Engineer: The target is a phage tail assembly protein from Acinetobacter: MSNEENNLEEFQTPYDYTLIVPLVGSNGETITTINLQEPIISEIEMMAENSKKFGSMKAFKTMLANHTKLDVGTINKMGARDLNGIQKYYDYFLEGPTNTK

The starting nanobody, numbered sequentially along the chain, is: EVQLVESGGGLVQAGGSLRLSCVASGITIGKRFMAWYRQPPGNERDWVATIPRDLPLYADSVKGRFTVSRDNAKNTLYLQMNSLEPEDTATYYCWDFKYDIWGQGTLVTVSS

Co-folded model of the target and the binder:
Amino acid sequence: MSNEENNLEEFQTPYDYTLIVPLVGSNGETITTINLQEPIISEIEMMAENSKKFGSMKAFKTMLANHTKLDVGTINKMGARDLNGIQKYYDYFLEGPTNTK
Amino acid sequence: EVQLVESGGGLVQAGGSLRLSCVASGITIGKRFMAWYRQPPGNERDWVATIPRDLPLYADSVKGRFTVSRDNAKNTLYLQMNSLEPEDTATYYCWDFKYDIWGQGTLVTVSS
Repeated sequence: MSNEENNLEEFQTPYDYTLIVPLVGSNGETITTINLQEPIISEIEMMAENSKKFGSMKAFKTMLANHTKLDVGTINKMGARDLNGIQKYYDYFLEGPTNTK
Repeated sequence: EVQLVESGGGLVQAGGSLRLSCVASGITIGKRFMAWYRQPPGNERDWVATIPRDLPLYADSVKGRFTVSRDNAKNTLYLQMNSLEPEDTATYYCWDFKYDIWGQGTLVTVSS
């Protein structure tokens, strides 16, 4: 008997994530969709190194900027609901499915 | 509240072994993105090992000698340190990425 529904769409790599609140990029362009990607090993190592210097959130945003091809200033305009959705995407690859207490 | 508590440090001769433990409370370790760091005396904190989704990754200076693992039944992250060298002398810290929290550290002293 299957014990798990196979749901790969939301964790495909790369994945086009639709923002709840569009961003305005550094050139004034409206951004409604951003591209997310599975982190590679070197990026995971860099996140660990950057976290000791700048904290985990700045380390994460740096990787996110590289993946989305947006500058960190544009990433910093992101709403909290979108950040939460994006964090869930990356949590799948870094931690796998999680159970909240 | 979320806490990480390291233990298992101590004095050991070069070539020896130690196993460090990091017990979590307030969170379930599961497969969380966690890491070990170390701070040598008078130096900055350096990354040692991380274990994203059970894929252990290591700094070059410890590859082949250190092993990171976890025991979910005990909610504990481990660092097995073998073939210790005096350069491994440091306070070792456990860290959780998502909460960005650190333990208090456990001191490892490797004598020549």

Analyst: Every structure and outcome here is a model's prediction, not a lab measurement.

Engineer: True or false: with I27V/F97V, the binder is predicted to bind less well than its parent, the best design so far.

Analyst: True, less well, and the model cannot place it confidently. In the parent, CDR3's Phe97 rests against target Met47, Ser56 and Phe60, while CDR1's Ile27 makes no steady contact. Losing the ring is the likelier cause, though neither edit is isolated.

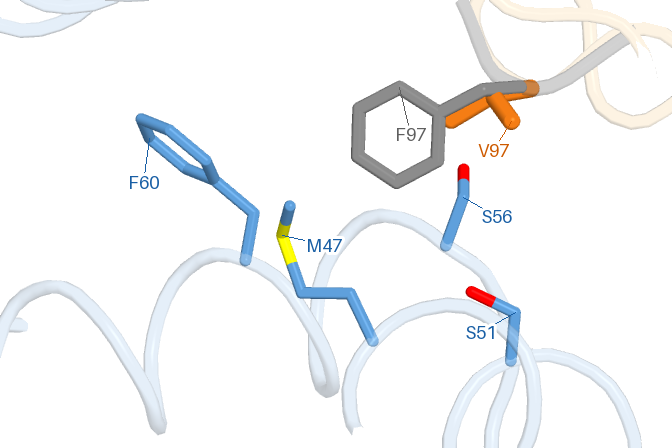
F97V on the parent's pose near target Met47, Ser56 and Phe60, with the old side chain gray, the new one orange and target residues blue. Each close-up shows one of several predicted models, with close polar atoms joined by dashes; only those that persist from model to model count as bonds in the text.

Engineer: Does F33T/L57P compromise predicted binding?

Analyst: Yes, and no dependable pose emerges. CDR1's Phe33 covers target Ile44, Leu94 and Glu95, and CDR2's Leu57 meets target Ile41 and Ile44. Both replacements probably cover this largely hydrophobic patch less well.

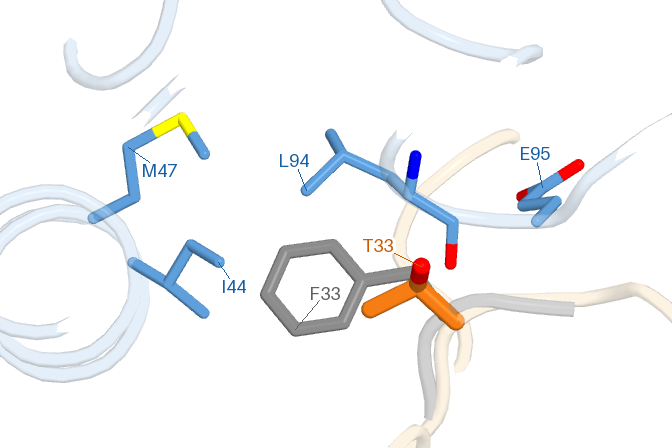
F33T on the parent's pose, near target Ile44, Leu94 and Glu95.

Engineer: Is the R53H/L57F design expected to bind less or more avidly?

Analyst: Less avidly, with an uncertain pose. CDR2's Arg53 lies along target Phe93 to Gly96 and hydrogen-bonds to the backbone of Tyr92 and Leu94. Histidine may not reproduce that fit, or phenylalanine may crowd the target's isoleucines.

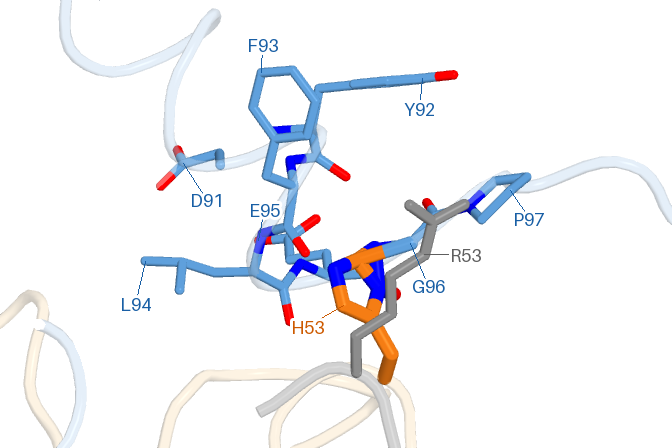
R53H beside target Tyr92 to Gly96.

Engineer: Tell me if R53N/F97Y compromises modelled binding.

Analyst: It doesn't; it strengthens it, and this becomes the parent. Binder Asn53 hydrogen-bonds to the backbone of target Phe93 instead of Tyr92 and keeps the backbone pairing with Leu94. A short amide plausibly suits that exposed backbone. Binder Tyr97 loses target Phe60 but retains Met47 and the backbone hydrogen bond to Ser56. Either edit could supply the gain.

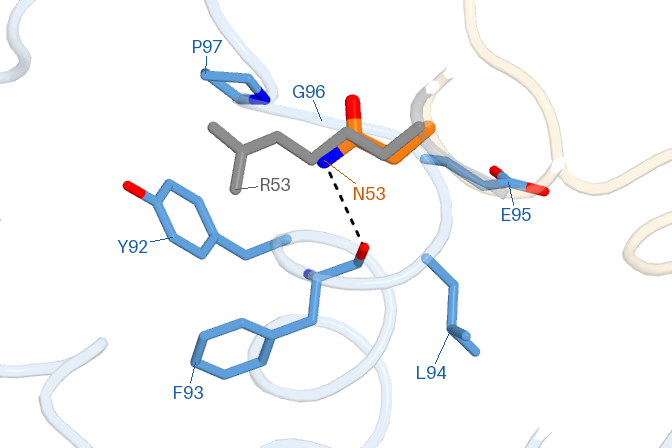
R53N beside target Tyr92, Phe93, Leu94 and Glu95.

Engineer: Classify the predicted effect of R32D/N53Y on affinity: enhancing, neutral or detrimental?

Analyst: Strongly detrimental, leaving no reliable pose. Binder Arg32 lies against target Glu95, which aspartate would probably repel. Tyrosine also replaces Asn53's compact amide with a bulky ring.

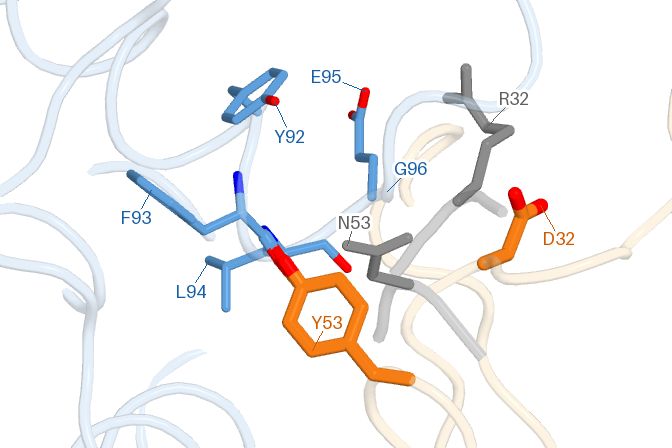
R32D/N53Y near target Phe93, Leu94 and Glu95.

Engineer: True or false: R32G/W95S weakens predicted binding.

Analyst: True, greatly, and the placement becomes doubtful. The edits remove the binder side chains resting on target Glu95 and Ser51, respectively. Glycine and serine presumably leave gaps and may loosen the loops.

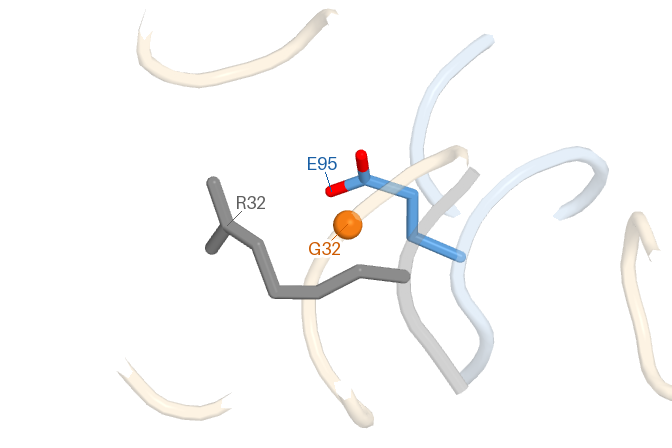
R32G on the parent's pose, near target Glu95.

Engineer: Does L57M/K98N compromise binding in the model?

Analyst: Yes, severely, with no settled pose. CDR3's Lys98 forms a salt bridge with target Asp91, which neutral asparagine cannot do. Methionine stays hydrophobic but may fit target Ile41 and Ile44 less snugly than leucine.

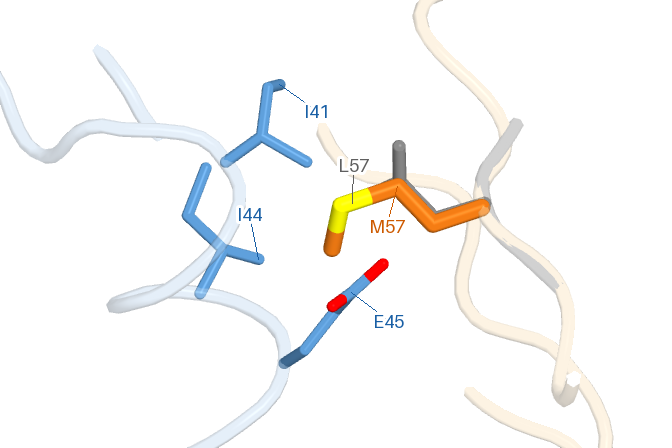
L57M on the parent's pose, near target Ile41, Ile44 and Glu45.

Engineer: Is R32Q/P52Y predicted to bind less or more avidly?

Analyst: Far less avidly, and the model finds no convincing arrangement. Binder Pro52 sits against target Ile44 and Leu94, where tyrosine may be too large. Glutamine also removes a positive charge beside target Glu95.

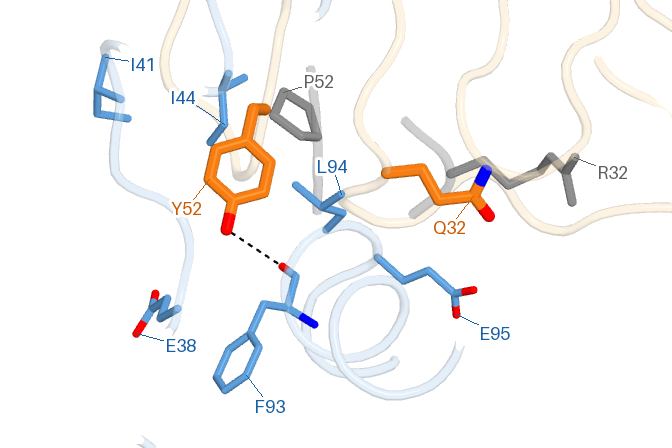
R32Q/P52Y near target Ile44, Leu94 and Glu95.

Engineer: Tell me if K31Q/Y97H compromises expected binding.

Analyst: Yes, badly, and the pose is unresolved. Binder Lys31 only grazes target Leu94 and Glu95, though its charge may matter. Histidine keeps a ring at binder position 97, but a smaller, more polar one that may suit target Met47 poorly.

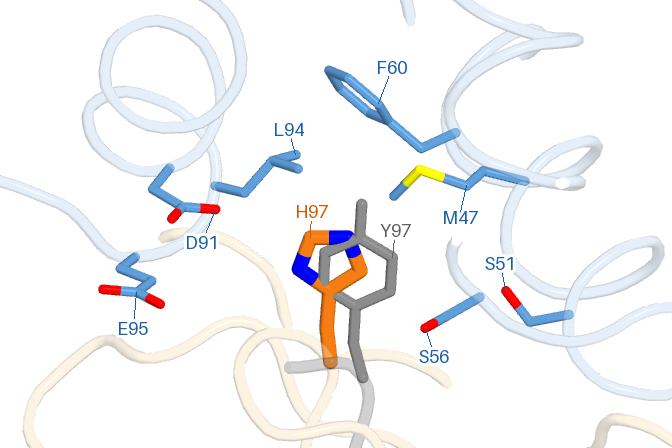
Y97H near target Met47, Ser56 and Phe60.

Engineer: Is K31L/Y97R enhancing, neutral or detrimental for predicted affinity?

Analyst: Highly detrimental, without a trustworthy pose. Leucine removes the charge near target Glu95, and arginine puts a flexible, charged chain where a ring lay against target Met47 and Ser56. Either could be responsible.

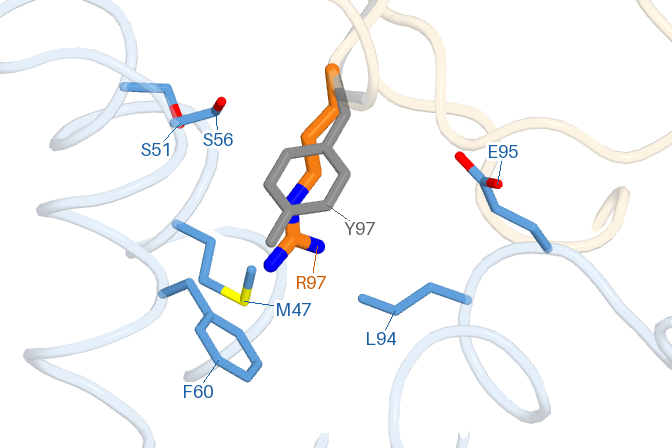
Y97R on the parent's pose, near target Met47, Ser56 and Phe60.

Engineer: True or false: with P52A/K98R, predicted binding falls below the parent's.

Analyst: False; it improves, and both edits carry forward. Binder Arg98 bridges to target Glu95 as well as Asp91, plausibly through its broader charged group. Binder Ala52 keeps target Leu94 but lets go of Ile44, and binder Asn53 gains a hydrogen bond to the backbone of target Tyr92. The credit cannot be divided between the edits.

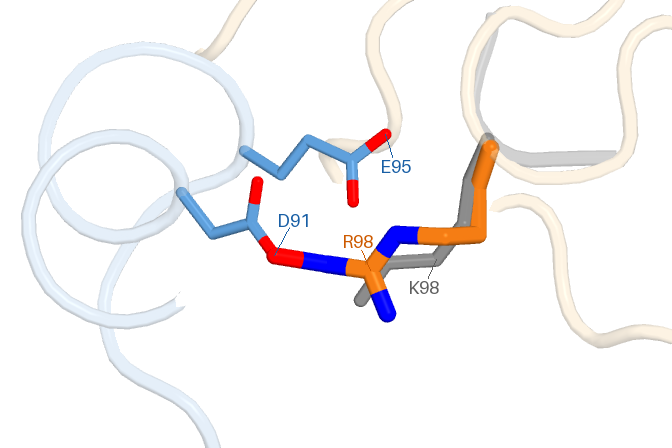
K98R beside target Asp91 and Glu95.

Engineer: Does T50S/D100L compromise computed binding?

Analyst: Yes, heavily, and the docking is uncertain. CDR3's Asp100 nestles against target Gly55 and Ser56 and hydrogen-bonds to the latter's backbone, which leucine's side chain cannot do. CDR2's Thr50 only brushes target Ile44 and Ala48, so I suspect it less.

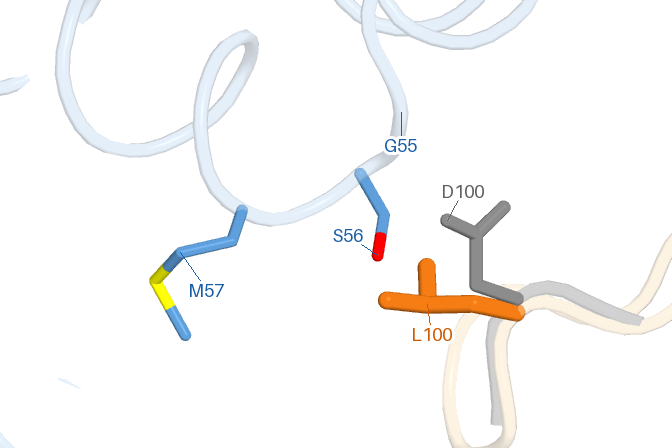
D100L on the parent's pose, near target Gly55, Ser56 and Met57.

Engineer: Should we expect T50Y/D100Q to bind less or more avidly?

Analyst: Much less avidly, again with no firm pose. Glutamine can hydrogen-bond, but it is longer than aspartate and uncharged, so it may fit poorly at target Ser56. Tyrosine could also crowd target Ile44 and Ala48.

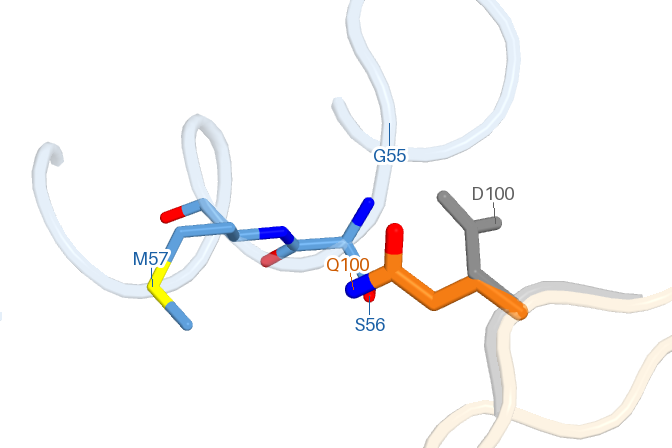
D100Q on the parent's pose, near target Gly55, Ser56 and Met57.

Engineer: Tell me if K31R/D54T compromises predicted binding.

Analyst: It doesn't; it strengthens it, giving a new parent. Binder Arg31 settles against target Glu95, which lysine only skimmed. Binder position 54 has no steady contact before or after, and Asn53 loses its bond to target Tyr92. Closer contact or one less negative charge near an acidic patch could help, but the contacts don't fully explain the gain.

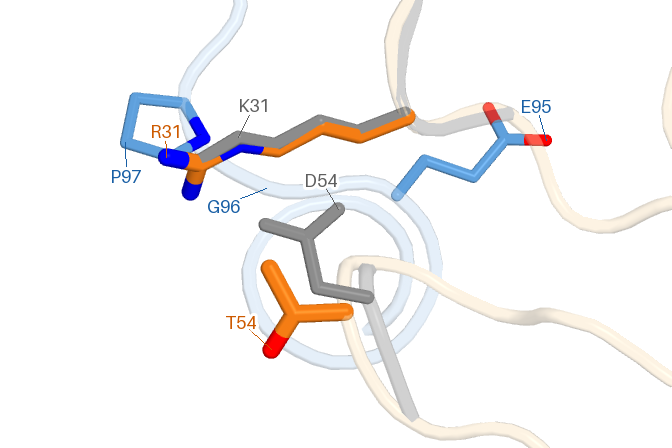
K31R/D54T near target Glu95, Gly96 and Pro97.

Engineer: Classify A52L/N53M for modelled affinity: enhancing, neutral or detrimental?

Analyst: Sharply detrimental, with no credible pose. Methionine lacks the amide that binder Asn53 offers the backbone of target Phe93. Leucine adds bulk where binder Ala52 lightly meets target Ile44 and Leu94, and may not fit.

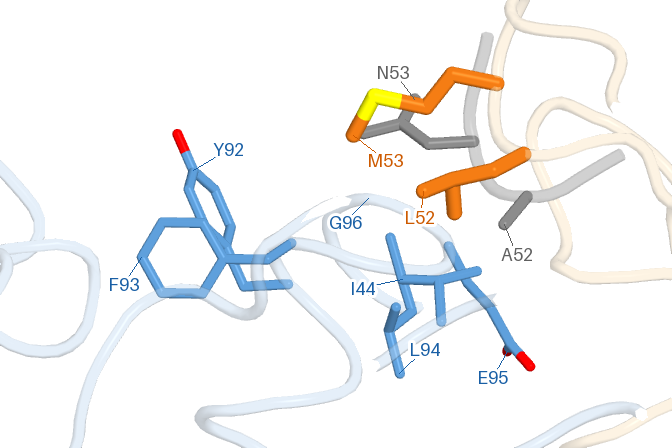
A52L/N53M near target Ile44, Phe93 and Leu94.

Engineer: True or false: R31K/Y97V is predicted to bind less well.

Analyst: True, far less well, and its position is unclear. Lysine may loosen the contact with target Glu95, but earlier parents tolerate it. That points toward valine, which lacks the ring against target Met47 and Ser56 and also appears in the weaker I27V/F97V design.

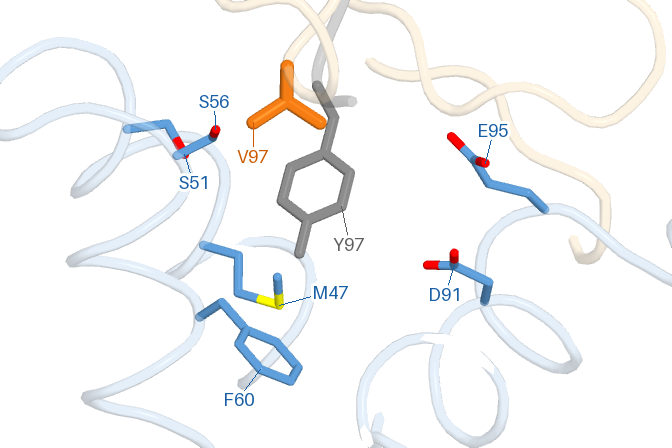
Y97V on the parent's pose, near target Met47, Ser56 and Phe60.

Engineer: Does F33V/L55E compromise expected binding?

Analyst: Yes, drastically, and no pose is well supported. Binder Phe33 now spans target Ile44, Met47, Leu94 and Glu95, probably too much surface for valine. Binder Leu55 sits at the fringe of target Ile41 and Ile44, where glutamate adds charge beside hydrophobic groups.

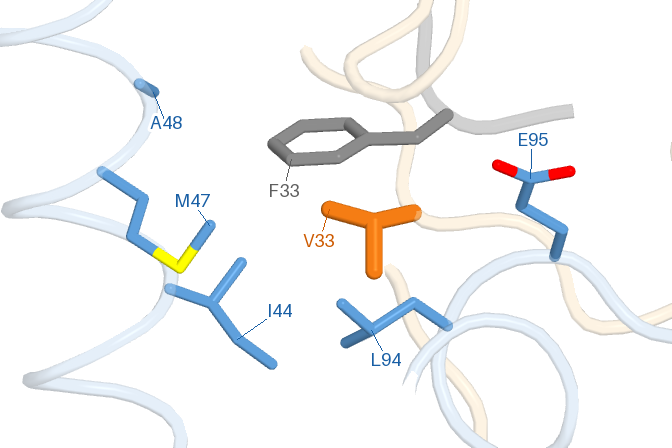
F33V near target Ile44, Met47, Leu94 and Glu95.

Engineer: Is R31Y/N53L predicted to bind less or more avidly?

Analyst: Far less avidly, and the model cannot settle on a complex. Tyrosine removes a positive charge next to target Glu95. Leucine resembles asparagine in size, but its side chain cannot hydrogen-bond to the backbone of target Phe93. Both losses may count.

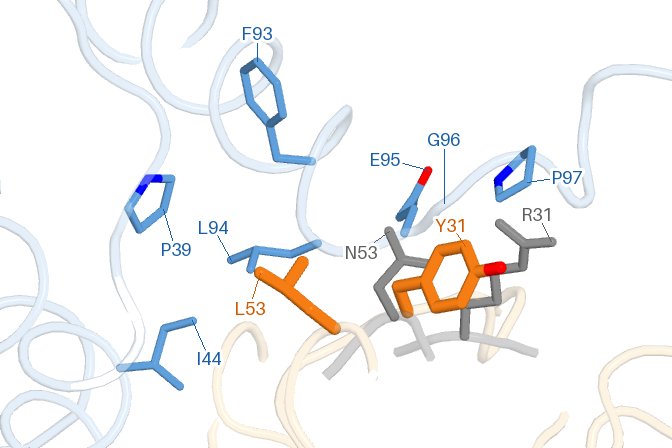
R31Y/N53L near target Phe93, Leu94 and Glu95.

Engineer: Tell me if R98L/D100G compromises computed binding.

Analyst: Yes, greatly, with no dependable placement. Leucine cannot keep binder Arg98's salt bridge, which in this parent is with target Asp91 alone. Glycine removes the side chain lying against target Gly55 and Ser56. CDR3 probably loses anchoring at both spots.

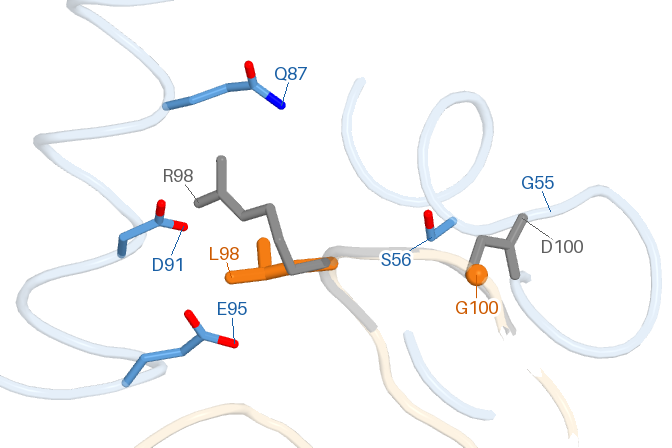
R98L/D100G on the parent's pose, near target Gly55, Ser56 and Asp91.

Engineer: Which design is best overall?

Analyst: The one carrying K31R/P52A/N53 from R53N, together with D54T/F97Y/K98R. Its modelled interface is confident, and it is predicted to bind far better than the start: EVQLVESGGGLVQAGGSLRLSCVASGITIGRRFMAWYRQPPGNERDWVATIANTLPLYADSVKGRFTVSRDNAKNTLYLQMNSLEPEDTATYYCWDYRYDIWGQGTLVTVSS

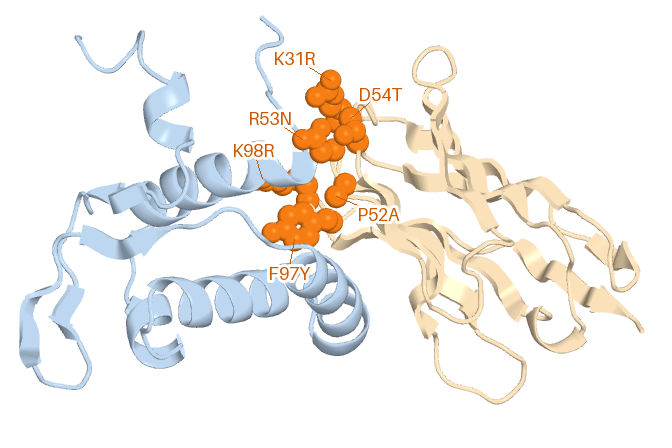
The final complex, with the target pale blue, the binder pale orange and side chains that differ from the start as orange spheres.

Engineer: What does this target want from a binder?

Analyst: The predictions favor positive charge facing target Asp91 and Glu95, supplied by binder Arg31, Arg32 and Arg98. They favor hydrophobic cover over target Ile41, Ile44, Met47 and Leu94, from binder Phe33 and Leu57, with a six-membered aromatic ring at binder position 97 against target Met47 and Ser56. Short polar side chains suit the exposed backbone: binder Asn53 at target Phe93, and binder Asp100 at target Ser56.

Binder Trp95 rests on target Ser51, while framework residues Tyr37, Arg45, Trp47 and Trp102 hold the target's helix around Glu45, Ala48 and Lys52. These framework residues are never varied, so their preferences remain unknown.

The predictions argue against shrinking the binder's interface aromatics, removing those positive charges, adding bulk at binder position 52, or putting rings or hydrophobic side chains at 53. Since every edit comes paired with another, each single-position preference is an inference.